# Fitting a minibinder to a restriction endonuclease, substitution by substitution

A single glutamine stands out on this target: in the starting model, a phenylalanine, a tyrosine and an aspartate from the binder all gather around it. It belongs to a restriction endonuclease, or possibly one domain of it, from unclassified Candidatus Omnitrophota. All structures and binding effects here are computed predictions, not laboratory measurements.

Target: MNPDMVAEQTTLLEVKSKVISVLQKLYRNDAILFERNNRKGLCERALVFRFGLYLQGAFPDYFVDCDFNSHSRDGRTFSGKPIPNRDGTTTDRFVDIIVHKRGLSGLDSDFICFEIKKWNNTNTKAAEKDQNNLRILTSEYGYKYGFYLILGRSLNSTQWAIYGRNGYFEPKRAVL

Starting binder: MSLVELLEILIKALEIAKKLVSDISDDDDDELTFEIYDIILILYQIIIKVMKEIRKQRKEEKKKKKN

In silico complex, binder last:
């Protein structure tokens, strides 16, 4: 195996390890958000916020931003990146969380994007759209990794699918 | 033993630890379960360190061959 392939595998493994450590903190510290499914939508947004908070700790050299549909540069928000629909129209993409560098250079420092769902989210059309967004963000918009993350009732039942550059794809599987 | 052989052993250990977690009840997020998660994360860190050392050695071997 050549050094470039080893470096790429090492980077992905490091990212995976950090995401797992963030998930462990989420399940350990915020267990109440996983109980009783009393308010599906409210709990999911709260989980996304708490995940982003712990994610920032795992990536101190980056900025972690939520509800992002555009590239930030020089403290200003720019228009989102269009994603083609099947009917030829475009829609600005929207992801739950990004990990990126903000800077004066403005070069694509896009690192990781996340779409996060709770185990009881049953909207299959939205799920397909979110996964397609991750595929496009990693294949066309320079993100190195895209994580489609399905939060289970515990870390043990949590799953992910992973998108990468050049069509790299890991199908949905348990994170552990 | 070579670093690659060590890496293979560590990956097998990680797979065993993941299987042990899957045999524990999902709905019992007790302290023992979190301790096993800690072990899995430690294995990840050791594996990453070994992979980085393998990369370093291969880069050094490439430099020697070009000189």
């Amino acid at each position: 195996m050549n050094p470039d392939m080893v470096a790429e595998q090492t980077t992905l493994l490091e990212v995976k390890s950090k995401v797992i450590s963030v998930l462990q903190k989420l399940y350990r510290n915020d267990a109440i958000l996983f109980e009783r499914n009393n308010r599906k939508g409210l709990c999911e947004r709260a989980l996304v916020f708490r995940f982003g908070l712990y994610l920032q700790g795992a990536f101190p050299d980056y900025f972690v931003d939520c509800d992002f549909n555009s590239h930030s540069r020089d403290g200003r928000t720019f228009s989102g990146k269009p994603i083609p629909n099947r009917d030829g129209t475009t829609t600005d993409r929207f992801v739950d969380i990004i990990v990126h560098k903000r800077g004066l250079s403005g070069l694509d420092s896009d690192f990781i994007c996340f779409e996060i769902k709770k185990w009881n989210n049953t909207n299959t059309k939205a799920a397909e759209k979110d996964q397609n967004n991750l595929r496009i963000l990693t294949s066309e918009y320079g993100y190195k990794y895209g994580f489609y993350l399905i939060l289970g009732r515990s870390l043990n039942s949590t799953q992910w699918a992973i998108y990468g550059r050049n069509g790299y794809f890991e199908p949905k599987r348990a994170v552990l | 033993m070579s670093l690659v052989e060590l890496l293979e052993i560590l990956i097998k250990a990680l797979e065993i630890a993941k299987k042990l977690v899957s045999d524990i009840s999902d709905d019992d997020d007790d302290e023992l379960t979190f301790e096993i998660y800690d072990i899995i994360l430690i294995l990840y860190q050791i594996i990453i360190k070994v992979m980085k050392e393998i990369r370093k050695q291969r880069k050094e071997e490439k430099k020697k061959k070009k000189n």

The 67-residue binder has two helices joined by a loop. Helix 2 does most of the touching, running from that glutamine, target Gln24, past target Leu13 to the target's N-terminus. Each mutant is compared with the baseline, the best design so far.

## R58M

Q: Does R58M represent an improvement in binding?

A: No, the prediction is a large regression. Binder Arg58, late in helix 2, rests against target Met1 and hydrogen-bonds to its backbone. A methionine side chain cannot donate that bond, which may matter here, but the mutant has no reliable docked position to inspect.

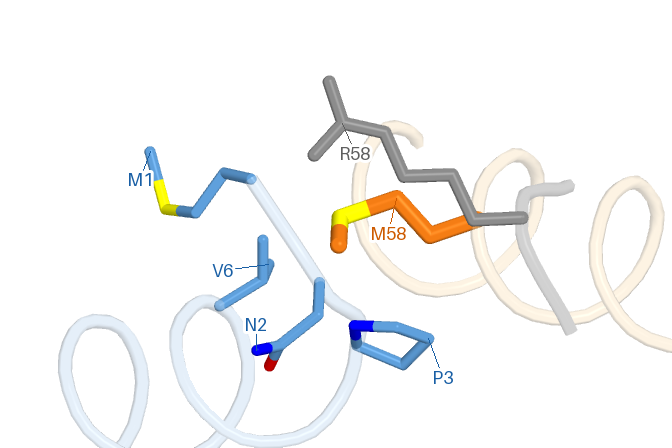
R58M overlaid on the earlier pose near target Met1, Asn2, Pro3 and Val6, with the old side chain gray, the new one orange and target residues blue. Throughout, dashed lines are the polar contacts of just the one model drawn; the text follows the consensus of the predictions, so the two can differ.

## M51F

Q: Does M51F improve or worsen binding?

A: It worsens predicted binding sharply. Binder Met51 lies against target Gln9 and Thr10, and with phenylalanine there the model cannot place the binder confidently. A rigid ring may not fit where a flexible chain does.

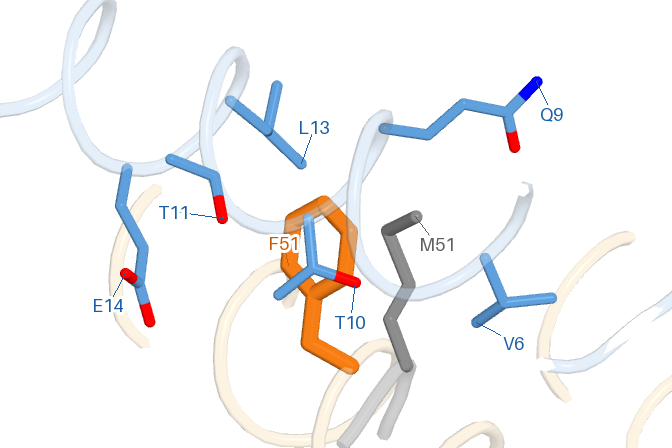
M51F overlaid on the earlier pose, with target residues including Gln9, Thr10 and Leu13.

## S22K

Q: Would S22K disrupt binding?

A: No, it is predicted to enhance it. Binder Ser22, in helix 1, grazes target Asn156, while the longer lysine also brushes target Leu176. Elsewhere, binder Asp38 gains a salt bridge to target Arg28, and binder Arg58 stops leaning on target Met1, so the benefit may be indirect. S22K joins the baseline.

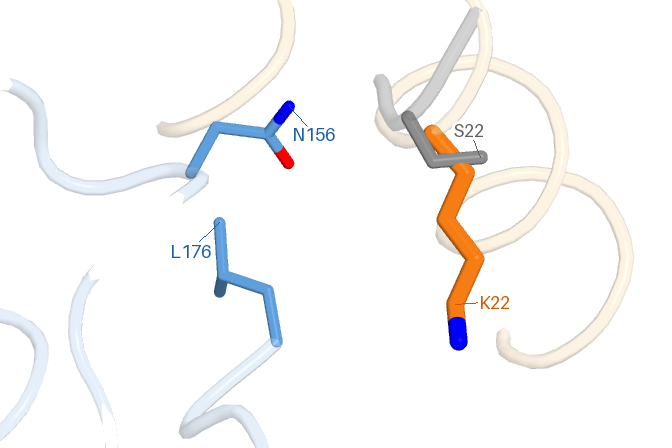
S22K beside target Asn156 and Leu176.

## K52A

Q: Would K52A strengthen the binder's grip?

A: No, the modelled grip is far weaker. Binder Lys52, in helix 2, lies against target Thr10 and forms a salt bridge with target Glu14. Alanine has neither the reach nor the charge, a likely reason why no convincing complex emerges.

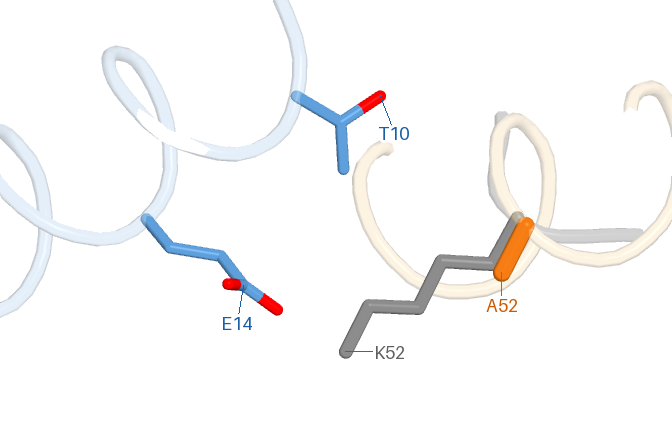
K52A overlaid on the earlier pose near target Thr10 and Glu14.

## V4K+R55E+K62E

Q: Does V4K+R55E+K62E make this binder stickier?

A: Yes, stickier in the prediction. Binder Arg55 sits against target Ala7, whereas Glu55 only skims target Val6. Binder positions 4 and 62 have no consistent contact before or after, but binder Arg58 now meets target Pro3. Removing positive charge from the lysine-rich end of helix 2 might help it settle, though no substitution can be credited alone. All three carry forward.

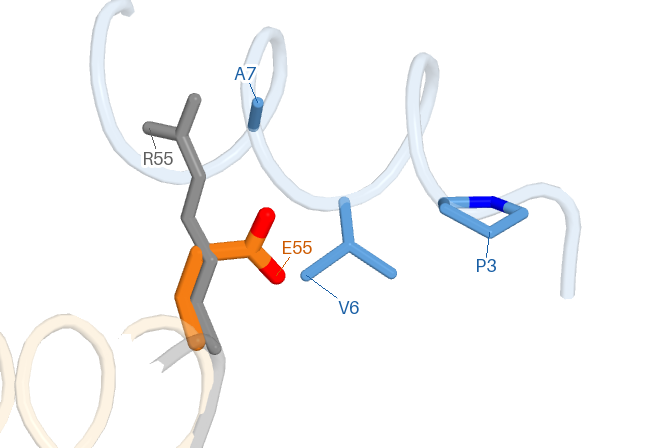
R55E with target Pro3, Val6 and Ala7.

## K22A

Q: Is K22A an improvement in binding?

A: No, it is a predicted regression. In this baseline, binder Lys22 merely grazes target Asn156, and so does alanine. Lysine has now outperformed two small residues here, but the contacts do not explain why.

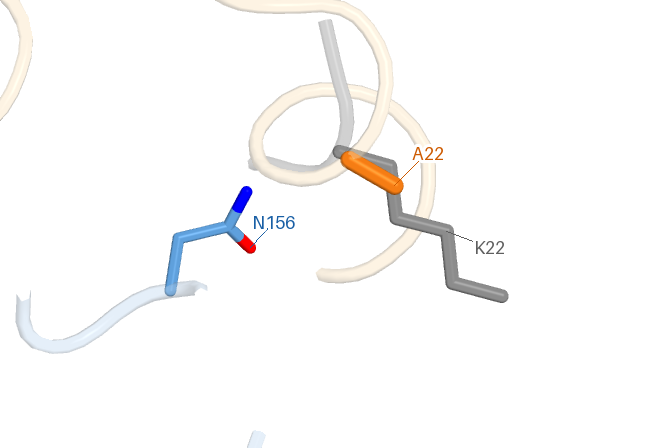
K22A next to target Asn156.

## Y37M

Q: Can you tell me whether Y37M improves or worsens binding?

A: It worsens it, according to the model. Binder Tyr37, in helix 2, spans target Gln24, Leu155 and Leu176, and methionine keeps only the first two. The salt bridges from binder Glu31 and Asp38 to target Arg28 also vanish, as does binder Val21's contact with target Asn156. The broad ring plausibly steadies this whole region.

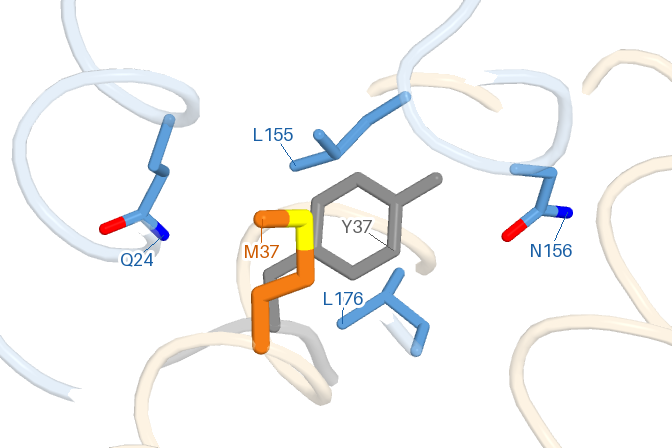
Y37M among target Gln24, Leu155, Asn156 and Leu176.

## E31Y+I48P+K52N

Q: Would E31Y+I48P+K52N disrupt binding?

A: Yes, predicted binding is severely disrupted, leaving no trustworthy arrangement. In the baseline, binder Glu31 and Lys52 pair with target Arg28 and Glu14 respectively, while binder Ile48 covers target Leu13 and Glu14. The mutant removes both charges and puts proline, a helix breaker, inside helix 2. Their shares of the damage cannot be separated.

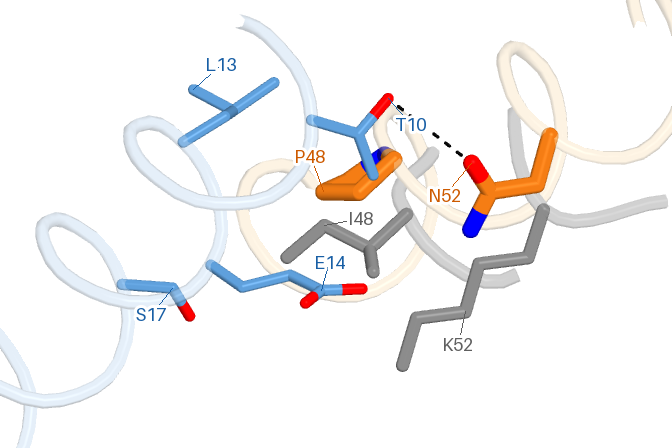
I48P+K52N facing target Thr10, Leu13, Glu14 and Ser17.

## E31D

Q: Would E31D strengthen how the binder grips the target?

A: No, computed binding stays roughly where it was. Aspartate is one carbon shorter than binder Glu31 and loses the salt bridge to target Arg28, suggesting that this pairing contributes little. The baseline keeps glutamate.

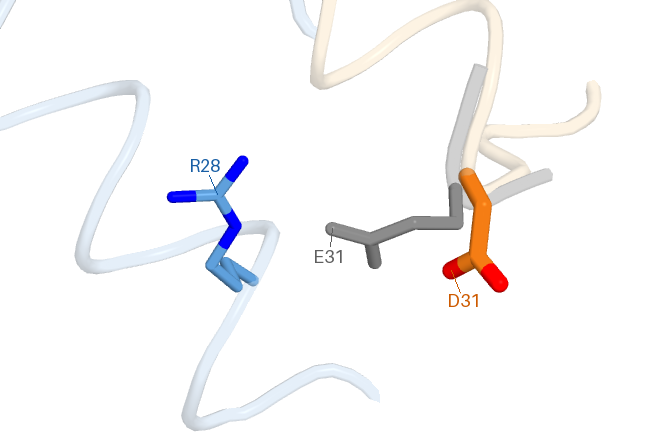
E31D and target Arg28.

## D28E

Q: Does D28E make the binder stickier?

A: Yes, it is expected to be stickier. Neither residue at this binder loop position holds a steady target contact, and binder Val21 loses its packing against target Asn156. The contacts leave the gain unexplained, but D28E enters the baseline.

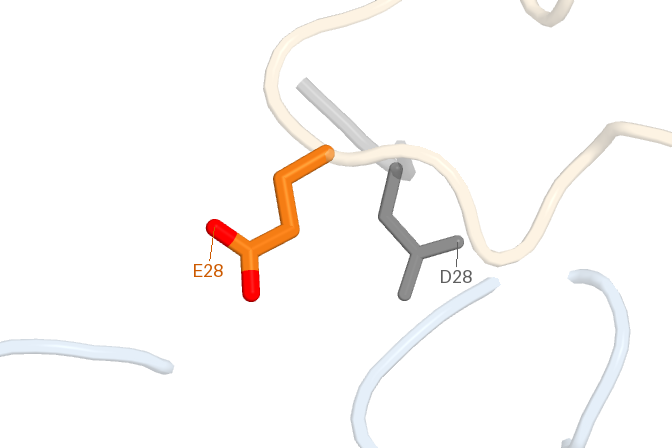
D28E with the old binder overlaid on the new pose and no target residue near enough to draw.

## I11E+Q45E+E62K

Q: Does I11E+Q45E+E62K represent an improvement?

A: No, predicted binding is neither better nor worse. Binder position 11 in helix 1 and positions 45 and 62 in helix 2 make no lasting target contact in either design, which may explain the tolerance. None of these substitutions is kept.

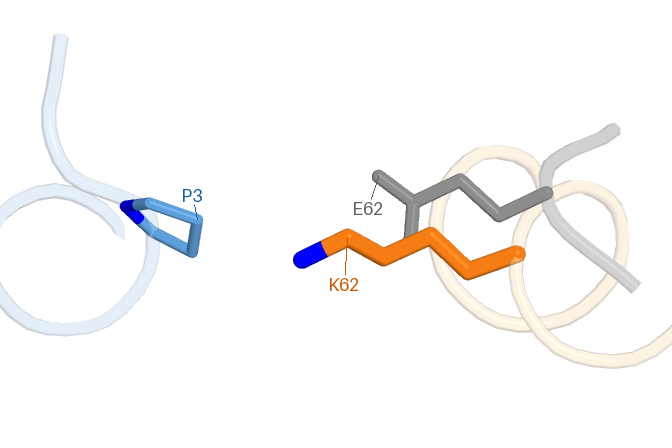
E62K near target Pro3.

## R58M on the current baseline

Q: Does R58M improve or worsen binding in this setting?

A: It improves predicted binding. Binder Arg58 by now touches only target Pro3, whereas methionine nestles against target Asn2, Pro3 and Val6, a largely nonpolar patch. Binder Ile40, Ile47 and Met51 also gain contacts with target Leu176, Leu13 and Gln9 respectively, while binder Leu41 loses one with target Gln24. R58M is carried forward.

The same substitution fares very badly in the starting design, where arginine hydrogen-bonds to target Met1. That bond is absent from this baseline, so the intervening substitutions may have made arginine expendable. Nearby R55E is a candidate, but it is never tested alone.

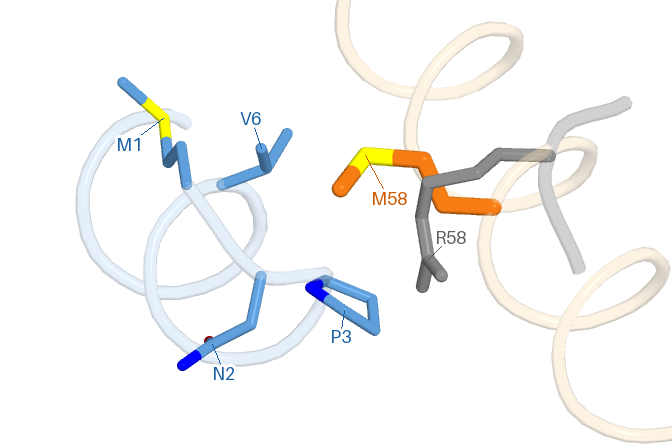
R58M with target Met1, Asn2, Pro3 and Val6.

## D29N

Q: Would D29N disrupt binding?

A: No, modelled binding looks undisturbed. Binder Asp29, in the loop, touches target Ser154 and hydrogen-bonds to the backbone of target Leu155. Asparagine keeps only the Ser154 contact. In possible compensation, binder Tyr37 gains a hydrogen bond to target Asn156, while binder Lys22 replaces Ile40 against target Leu176. Asp29 stays.

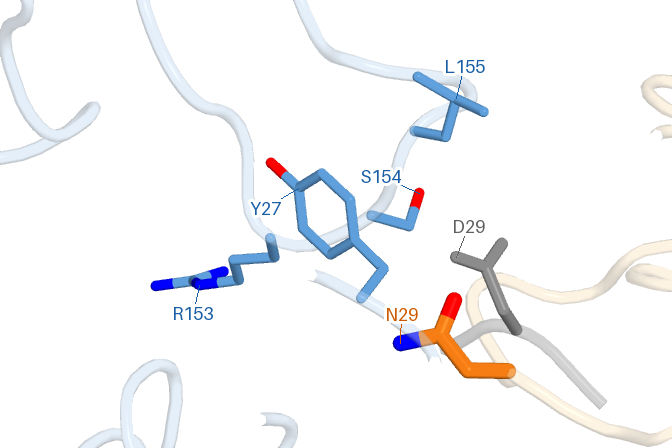
D29N beside target Tyr27, Arg153, Ser154 and Leu155.

## I46L

Q: Would I46L tighten the grip?

A: No, the predicted grip is about the same. This swaps similar hydrophobic side chains at a helix 2 position that does not steadily engage the target in either form. The baseline retains Ile46.

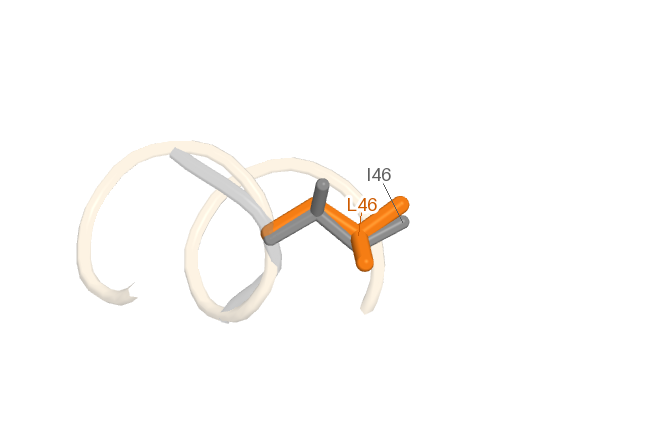
I46L, with no target residue close enough to show.

## K18E+E28L+F34L

Q: Does K18E+E28L+F34L make the binder stickier?

A: No, it is predicted to be far less sticky. Binder position 18 still touches target Leu176, and binder Leu34 keeps phenylalanine's contacts with target Gln24, Tyr27 and Arg28. In the loop, however, position 28 stops brushing target Ser154, and Asp29 lets go of target Ser154 and Leu155. Binder Met51 also leaves target Thr10. The charge reversal, the altered loop or the missing ring could each contribute.

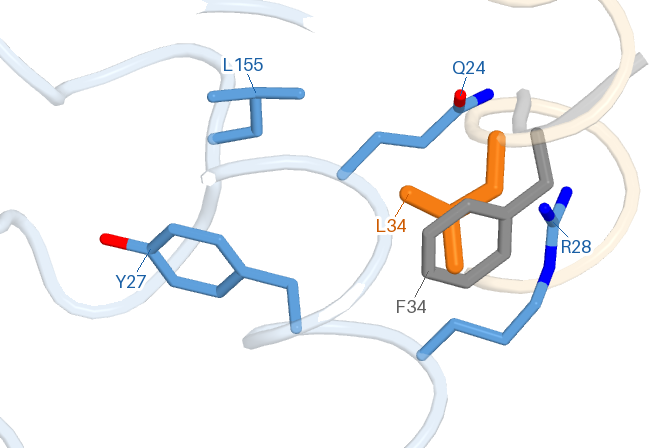
F34L among target Gln24, Tyr27, Arg28 and Leu155.

## The resulting design

The best design is V4K+S22K+D28E+R55E+R58M+K62E. It is predicted to bind far better than the start, with a confidently modelled interface.

Final binder: MSLKELLEILIKALEIAKKLVKDISDDEDDELTFEIYDIILILYQIIIKVMKEIEKQMKEEEKKKKN

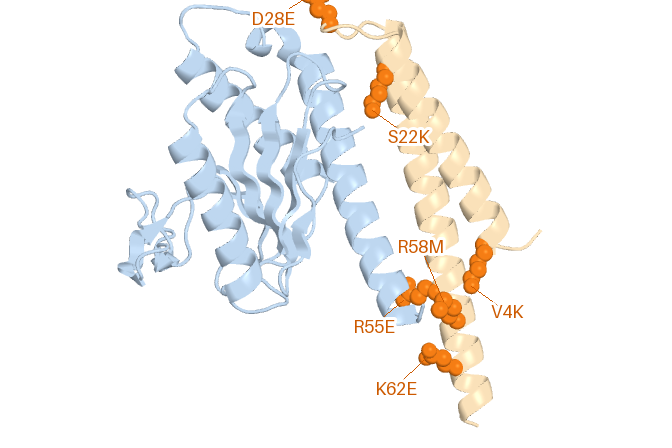
The whole final complex, with the target pale blue, the binder pale orange and side chains that differ from the start as orange spheres.

## What this target wants

The predictions favor a long helix with a mostly hydrophobic face. Binder Leu41, Tyr44, Ile47 and Ile48 cover the target helix from Leu13 to Ser21, while binder Phe34, Tyr37 and Asp38 surround target Gln24. Single substitutions support an aromatic tyrosine at binder position 37, a flexible methionine at 51 and a lysine at 52 that reaches target Glu14.

At the edges, the models prefer binder Lys22 and Glu28, for unclear reasons. Methionine at 58 suits target Pro3 and Val6, but only in the later design, which includes Glu55. Binder positions 29, 31 and 46 tolerate conservative swaps, even where a polar contact is lost.

The predictions argue against phenylalanine at 51, alanine at 22 or 52, and methionine at 37. Proline within helix 2 and the K18E+E28L+F34L combination also look worth avoiding, although that evidence comes only from grouped substitutions.